Designing an antibody Fv against cyclin-dependent kinases regulatory subunit 2

The target is Arabidopsis thaliana cyclin-dependent kinases regulatory subunit 2, its residues written without a prefix: MGQIQYSDKYFDDTFEYRHVVLPPEVAKLLPKNRILSESEWRAIGVQQSRGWVHYAIHRPEPHIMLFRRPLNYQQEHQAQIAK

The starting Fv, with heavy (H:) and light (L:) chains each numbered sequentially: VH: EVQLVQSGAEVKKPGASVKVSCKASGYTFTSLHYHWVRQAPGQGLEWIGGIDAEDSKRFYRRKFQGRVTMTADTSTSTVYMELSSLRSEDTAVYYCARESPYTPYAFGYWGQGTLVTVSS VL: DVQVTQSPSSLSASVGDRVTITCRSSQSLQIDGGRYGLSWYLHKPGKAPQLLIYEASNRASGVPDRFSGSGSGTDFTLTISSLQPEDFATYYCQQDVGYTATFGQGTKVEIK

Co-folded model of the target and the binder:
Amino acid sequence: MGQIQYSDKYFDDTFEYRHVVLPPEVAKLLPKNRILSESEWRAIGVQQSRGWVHYAIHRPEPHIMLFRRPLNYQQEHQAQIAK
Amino acid sequence: EVQLVQSGAEVKKPGASVKVSCKASGYTFTSLHYHWVRQAPGQGLEWIGGIDAEDSKRFYRRKFQGRVTMTADTSTSTVYMELSSLRSEDTAVYYCARESPYTPYAFGYWGQGTLVTVSS
Amino acid sequence: DVQVTQSPSSLSASVGDRVTITCRSSQSLQIDGGRYGLSWYLHKPGKAPQLLIYEASNRASGVPDRFSGSGSGTDFTLTISSLQPEDFATYYCQQDVGYTATFGQGTKVEIK
């Protein structure tokens, strides 16, 4: 029985990143060649905190989901709420 | 199945410190944030703060800033809360909680609670 | 800080009654679109709190259909459509939209 695996974070000047490796039974639920919304990837069982965006498709291994969020996501979120 | 198991009850004198542990079981120790909430006798639930166990980023309620320290040990899947300079009003049941799998805006899993009694 | 206030503080009801608890926030709890960062919890003495409703209107897994949440903006409601004996508890609303979580003062529901 496979588990969803979460990588360590990695970074550039703007974003932090994480990839998530789906086991085969979960990977079957992925829509082909399509970015998932937050509600969609939470529905298939990916569990992570705020601000993560499924930003790209890893074509060599589509069962690996690529996520990023801004390094300042907490401040950006608070600014959105204030509006 | 995620379970949060907390350390046992503590009795402390005013001015002392207490450190409560919360061991998480299950897959996802570091991808969701952990929080601490307390309930004093006859009172409601009060949020203390939270921690991202992956990079130890902390966010405390201002009331507790300077008295609380939250830490995480990924090798044992355990988060800690230490509260210093204890007073009698710190007598409470202390809960650890983890973000819900459905939304990061809710606490989906809770520990059984740790009674901390501060008495002179 | 965002404050949330519950009403009533306590109530007594019979098995089978419809129970309504309200939660009012000092600021909008809108996250985006039609999502609101308000949750409802059940808390019994000697037990850990239990998440009932997240994002205003979604039931957590395993929560019976008799529990429902509604509301938007600053005004939210928890409804128990047909109160059962196991529903004796204190109920809390909670928000965490701004990374400083706050709970309502609680509503104690007593079964007659």

Every structure and binding outcome here comes from computation rather than measurement.

1. Good or bad for binding: H:L32→T with L:Q30→V? Very bad, by prediction. In the starting design, H:L32 in CDR-H1 rests against target Q47 and Q48, while L:Q30 in CDR-L1 makes no lasting contact. The mutant cannot be placed reliably on the target, so contacts cannot tell us which substitution is responsible.

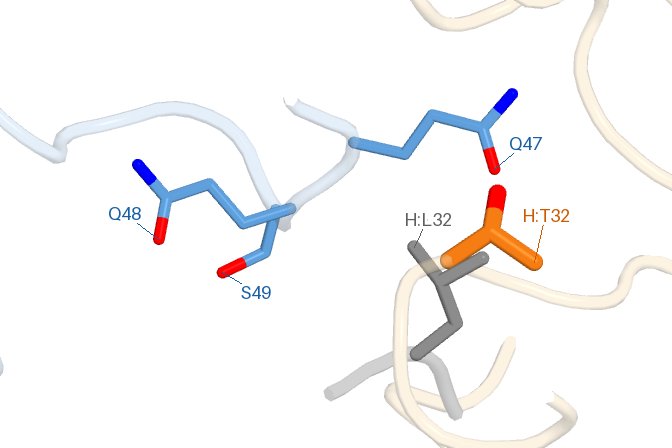
H:L32→T near target Q47, Q48 and S49, with the old side chain gray, the new one orange and target residues blue. Each close-up shows one of several predicted models, with close polar atoms joined by dashes; a bond that most other predictions lack is treated as absent in the text.

2. In which direction do H:S31→E and H:Y105→D push predicted binding? Probably downward. In CDR-H1, glutamate keeps serine's contact with Y6 and backbone hydrogen bond to S49, but loses Q47 and Q48. In CDR-H3, aspartate replaces tyrosine's packing against R50 with a salt bridge, which may not repay the lost contacts.

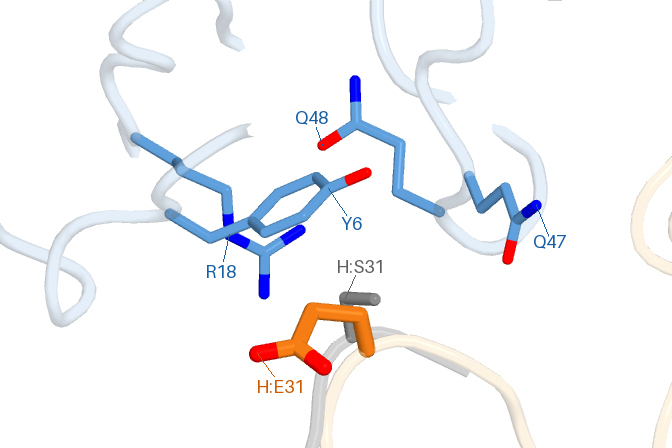
H:S31→E beside target Y6, R18, Q47 and Q48.

3. Would H:L32→T with H:P101→I hurt how this binder sticks to the target? No, little effect is predicted, and the starting design remains the running best. Threonine gives up Q47 and Q48, but isoleucine in CDR-H3 keeps proline's contact with Q47, where H:Y27 and H:S31 now also pack. Since threonine is tolerated here, either L:Q30→V contributes to the drop in mutant 1 or isoleucine compensates.

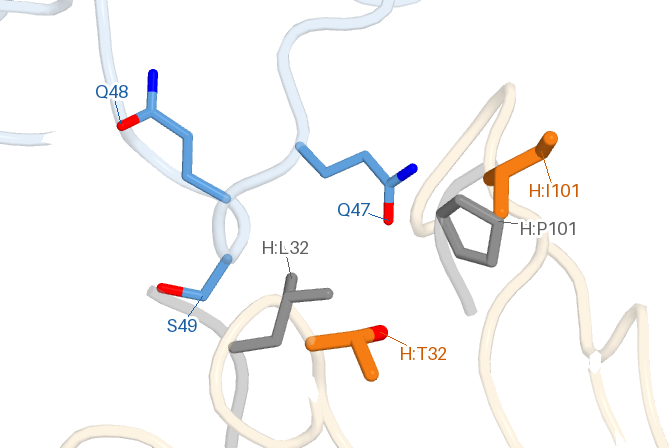
H:P101→I and H:L32→T with target Q47, Q48 and S49.

4. For binding to the target, is H:L32→S with L:S28→L an upgrade or a downgrade? A large predicted downgrade, with no dependable bound arrangement. Serine may be too small to replace leucine against Q47 and Q48. The CDR-L1 substitution could also matter, although L:S28 has no stable contact to lose.

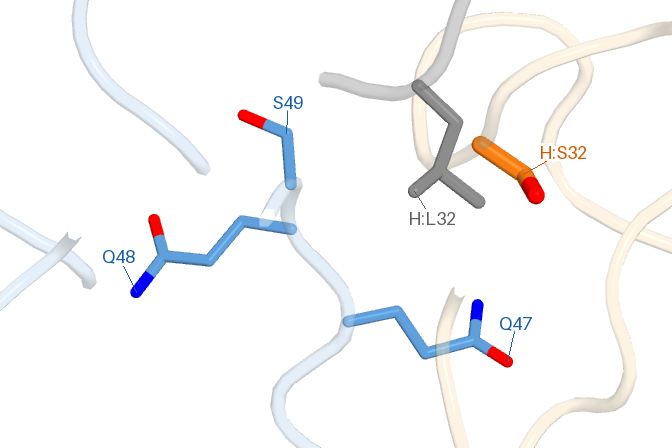
H:L32→S near target Q47, Q48 and S49.

5. What's the verdict on H:P101→A with L:G33→E? Favourable: modelled binding improves, and this becomes the running best. Alanine meets Q47 as proline does, and neither residue at L:33 in CDR-L1 holds onto the target. The contacts do not explain the gain, though replacing proline or glycine can change the shapes a loop prefers.

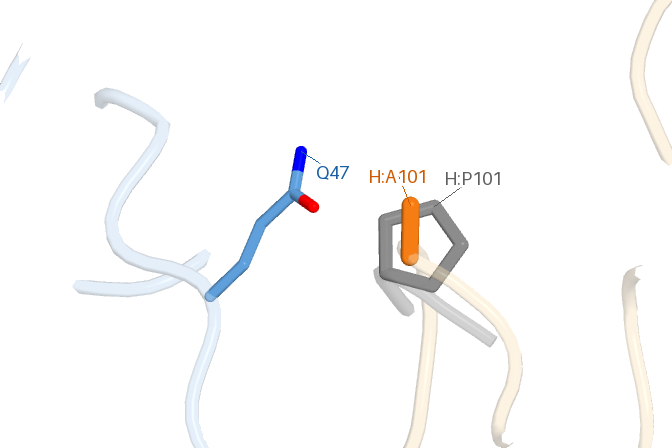
H:P101→A beside target Q47.

6. Up, down or flat: how does H:S31→L with H:H33→N affect binding? Up, in the prediction, and both join the running best. Leucine keeps the Y6 contact and the backbone bond to S49 while letting go of Q47 and Q48. Nearby in CDR-H1, histidine bonds to S49 and lies against it and Y73, whereas asparagine only grazes S49. Contacts thin out, so the gain may come from leucine's hydrophobic surface suiting the Y6 ring, but neither substitution is tested alone.

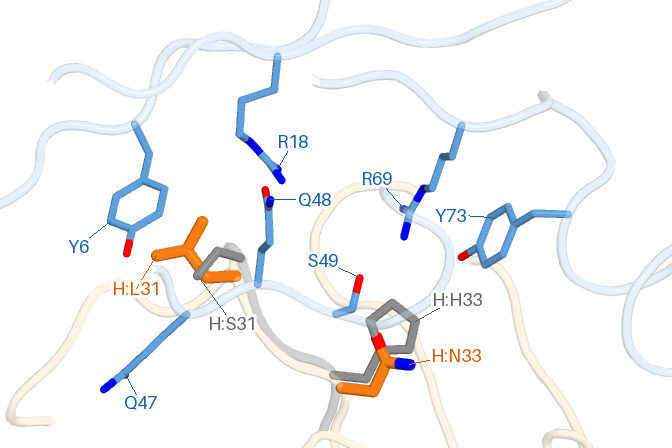
H:S31→L and H:H33→N among target Y6, Q47, Q48, S49 and Y73.

7. Good or bad for binding: H:E54→D with H:P104→W? Bad, by a wide computed margin. In the running best, H:E54 in CDR-H2 touches K9 and forms a salt bridge with R18. H:P104 in CDR-H3 fits against R42 and R50, its backbone bonding to R50. The mutant finds no convincing placement; aspartate may be too short, or tryptophan too bulky.

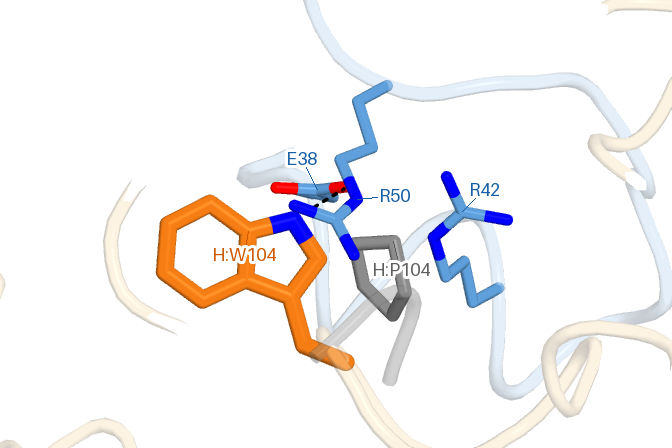
H:P104→W near target E38, R42 and R50, with the old binder laid onto the new pose.

8. In which direction do H:E54→Y and H:D55→R push binding? Downward, the prediction says. Tyrosine still touches K9 but forfeits the R18 salt bridge. Arginine trades aspartate's bridge to K9 for one to E16, previously a like-charged neighbour, and leans on F11. That looks a fair exchange, yet the result suggests that CDR-H2 does better offering acids to K9 and R18.

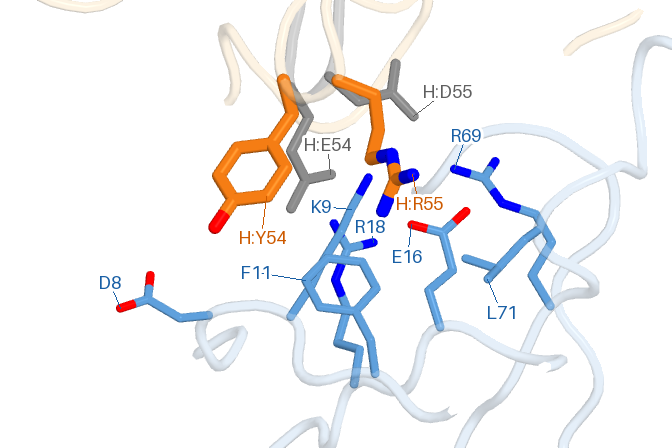
H:D55→R and H:E54→Y among target K9, F11, E16, R18 and R69.

9. Would H:A101→P with H:Y105→D hurt binding? Yes, it's predicted to hurt badly. The restored proline meets Q47 more fully than alanine, and aspartate again swaps packing on R50 for a salt bridge. Backbone bonds from H:P104 to R50 and from L:V97 to H77 disappear. R50 may prefer a ring beside it, though undoing part of mutant 5 could also cost something.

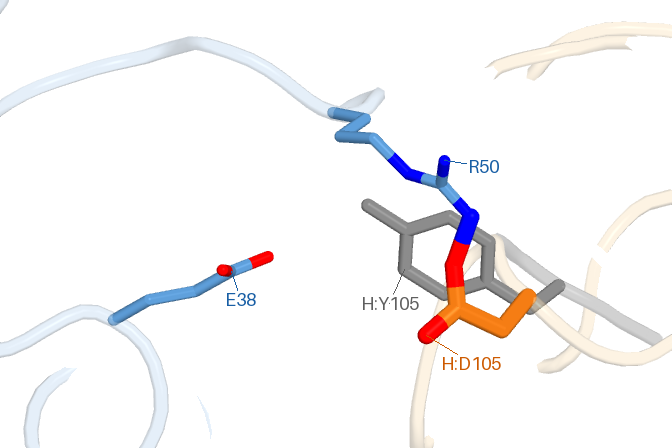
H:Y105→D with target E38 and R50.

10. Is H:L31→V with H:L32→Y an upgrade or a downgrade? A steep downgrade in computed binding. Valine retains Y6 and the S49 backbone bond and adds R18 and Q48. Tyrosine exchanges leucine's Q48 contact for packing and a hydrogen bond with Q47. These contacts do not account for the loss: a busier interface need not be a better one.

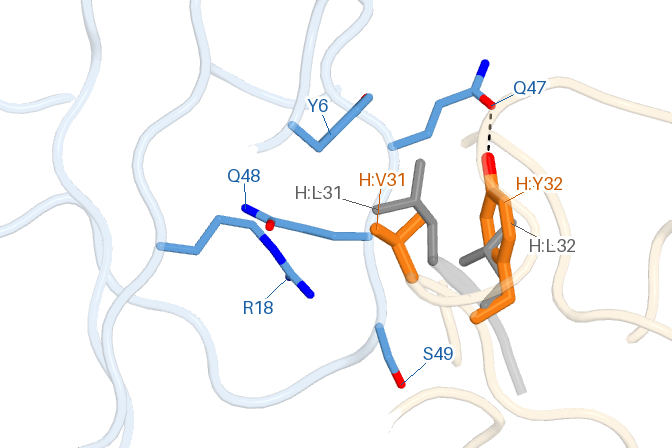
H:L31→V and H:L32→Y beside target Y6, R18, Q47, Q48 and S49.

11. What's the verdict on L:R35→Y with L:Y99→F? Unfavourable, with weaker binding expected. Arginine in CDR-L1 makes a salt bridge to E38 and a hydrogen bond to S39, while tyrosine merely rests against both. In CDR-L3, phenylalanine preserves the packing with R50, Y73, Q74 and H77. The lost charge pair is thus the likelier cause, although the missing hydroxyl may contribute.

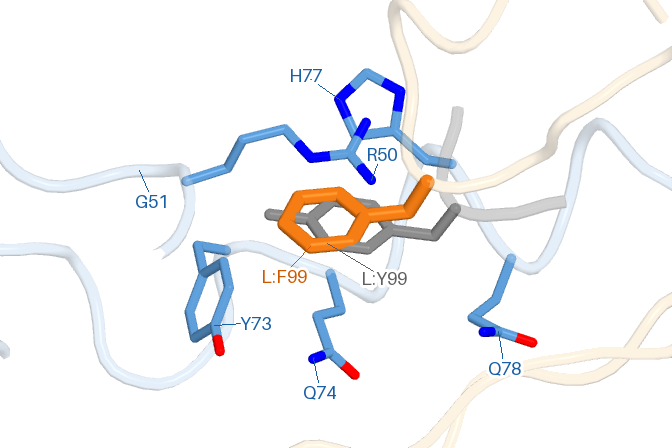
L:Y99→F among target R50, Y73, Q74 and H77.

12. Up, down or flat: how does H:L31→I with H:L32→H affect predicted binding? Probably down. Isoleucine keeps Y6 and the S49 backbone bond and adds Q47, while histidine loses Q48 and only brushes Q47. Together with mutant 10, this hints that H:31 dislikes branching next to the backbone, that H:32 dislikes rings, or both.

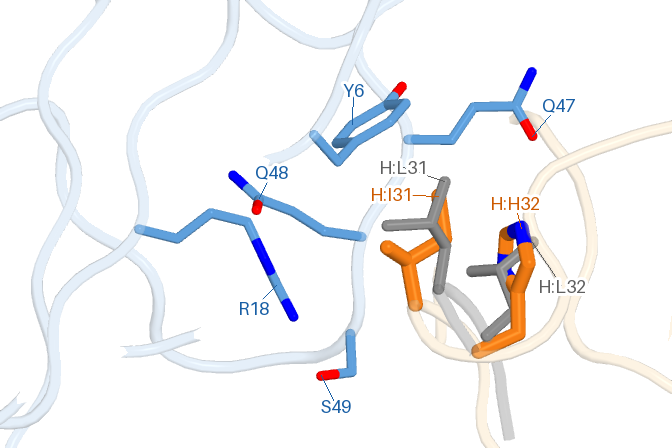
H:L31→I and H:L32→H near target Y6, R18, Q47, Q48 and S49.

13. Good or bad for binding: H:K57→I with L:Y36→N? Good, as modelled, and both pass into the running best. In CDR-H2, lysine's hydrogen bond to the backbone of target L71 gives way to isoleucine lying against Q75. L:36 in CDR-L1 has no persistent contact either way. Meanwhile, H:D55 takes over the R69 salt bridge from H:D52, and H:R98 bonds to Q47. The new packing or these shifts may underlie the gain.

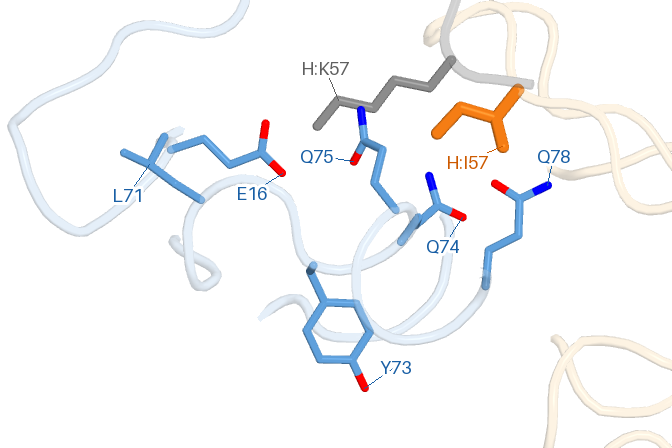
H:K57→I with target L71, Y73, Q74, Q75 and Q78.

14. In which direction do H:P104→Q and H:Y105→D push binding? Sharply downward in the prediction, which yields no trustworthy placement. Proline and tyrosine both press against R50 in the running best, and proline also meets R42. Replacing both rings with polar side chains plausibly removes the surface these arginines lie on.

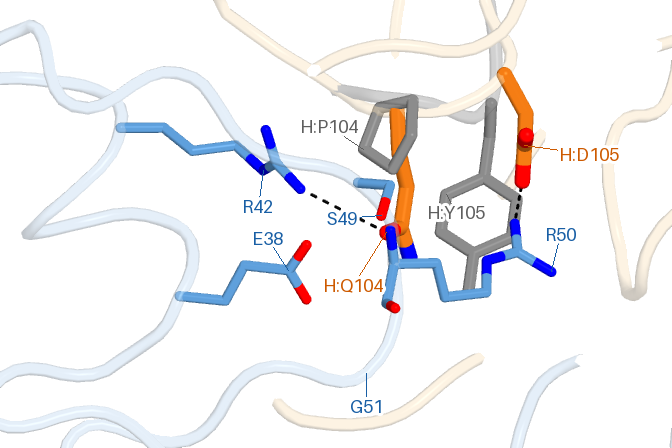
H:P104→Q and H:Y105→D near target E38, R42, S49 and R50.

15. Would H:N33→D with L:D96→S hurt how the binder sticks? Yes, it's predicted to hurt. Aspartate at H:33 skims S49 and Q74 just as asparagine does. Serine in CDR-L3 keeps the backbone bond to R50 but loses the salt bridge, and L:V97 loses its own bond to R50. A looser hold on that arginine is a plausible cause.

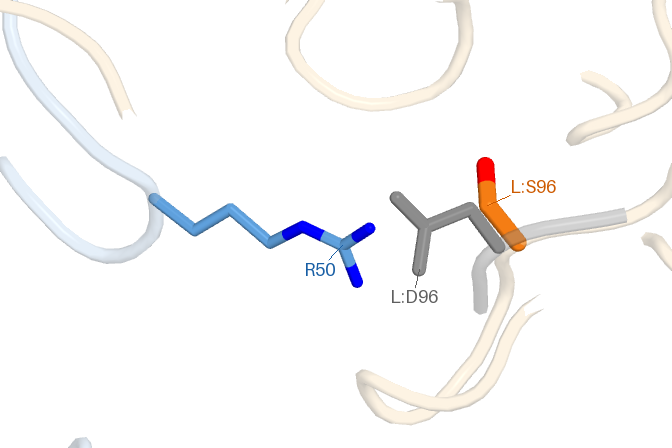
L:D96→S beside target R50.

16. Is H:A101→F with H:P104→V an upgrade or a downgrade? Neither; predicted binding moves sideways, and the running best stands. Phenylalanine keeps Q47 and reaches G45. Valine holds R50 and adds S49, but gives up R42 and the backbone bond to R50. Proline therefore seems replaceable by another compact, nonpolar residue, at least in this pairing.

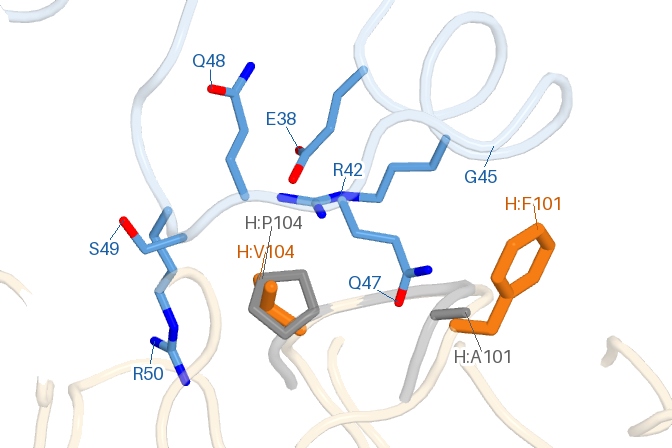
H:P104→V and H:A101→F among target R42, G45, Q47, S49 and R50.

17. What's the verdict on H:N33→D with L:G98→E? Unfavourable, with weaker computed binding. H:33 again stays at the fringe of S49 and Q74. In CDR-L3, glycine lightly touches R50 and I81, while glutamate brushes only I81 and forms no salt bridge. As in mutant 15, H:R98 and H:A101 lose Q47 and L:V97 loses its R50 bond, which casts suspicion on the shared H:N33→D.

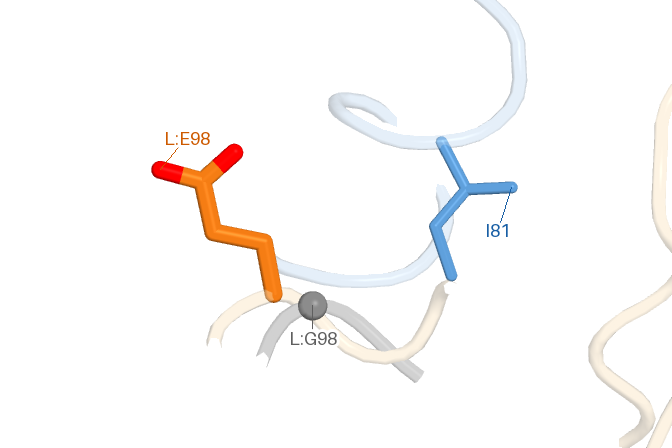
L:G98→E beside target I81.

The overall best is mutant 13, carrying H:S31→L, H:H33→N, H:K57→I, H:P101→A, L:G33→E and L:Y36→N. It is predicted to bind far better than the start, with moderate confidence in its modelled interface.

Its sequence is: VH: EVQLVQSGAEVKKPGASVKVSCKASGYTFTLLNYHWVRQAPGQGLEWIGGIDAEDSIRFYRRKFQGRVTMTADTSTSTVYMELSSLRSEDTAVYYCARESAYTPYAFGYWGQGTLVTVSS VL: DVQVTQSPSSLSASVGDRVTITCRSSQSLQIDEGRNGLSWYLHKPGKAPQLLIYEASNRASGVPDRFSGSGSGTDFTLTISSLQPEDFATYYCQQDVGYTATFGQGTKVEIK

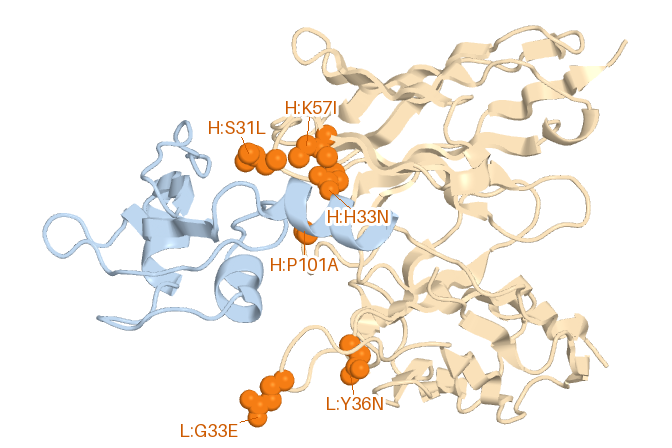
The final complex, with the target pale blue, the binder pale orange and side chains that differ from the start as orange spheres.

So what does this target want? Substitutions come in pairs here, so each preference is an inference. The predictions favour surrounding target R50 with a compact nonpolar residue at H:104, aromatic rings at H:105 and L:99, an acid at L:96 and a backbone bond from L:V97. They also favour complementary charges, with H:E54 facing R18, H:D55 facing K9 and R69, and L:R35 facing E38. Leucines at H:31 and H:32 cover Y6, Q47 and Q48, the H:31 backbone bonds to S49, and isoleucine at H:57 meets Q75. Beside Q47, H:101 accepts nonpolar side chains of several sizes.

The predictions argue against aspartate at H:105 or H:33, tryptophan or glutamine at H:104, and pairing valine or isoleucine at H:31 with a ring at H:32. They also discourage removing the charged side chains that face K9, R18, E38 and R50, even when new contacts appear in exchange.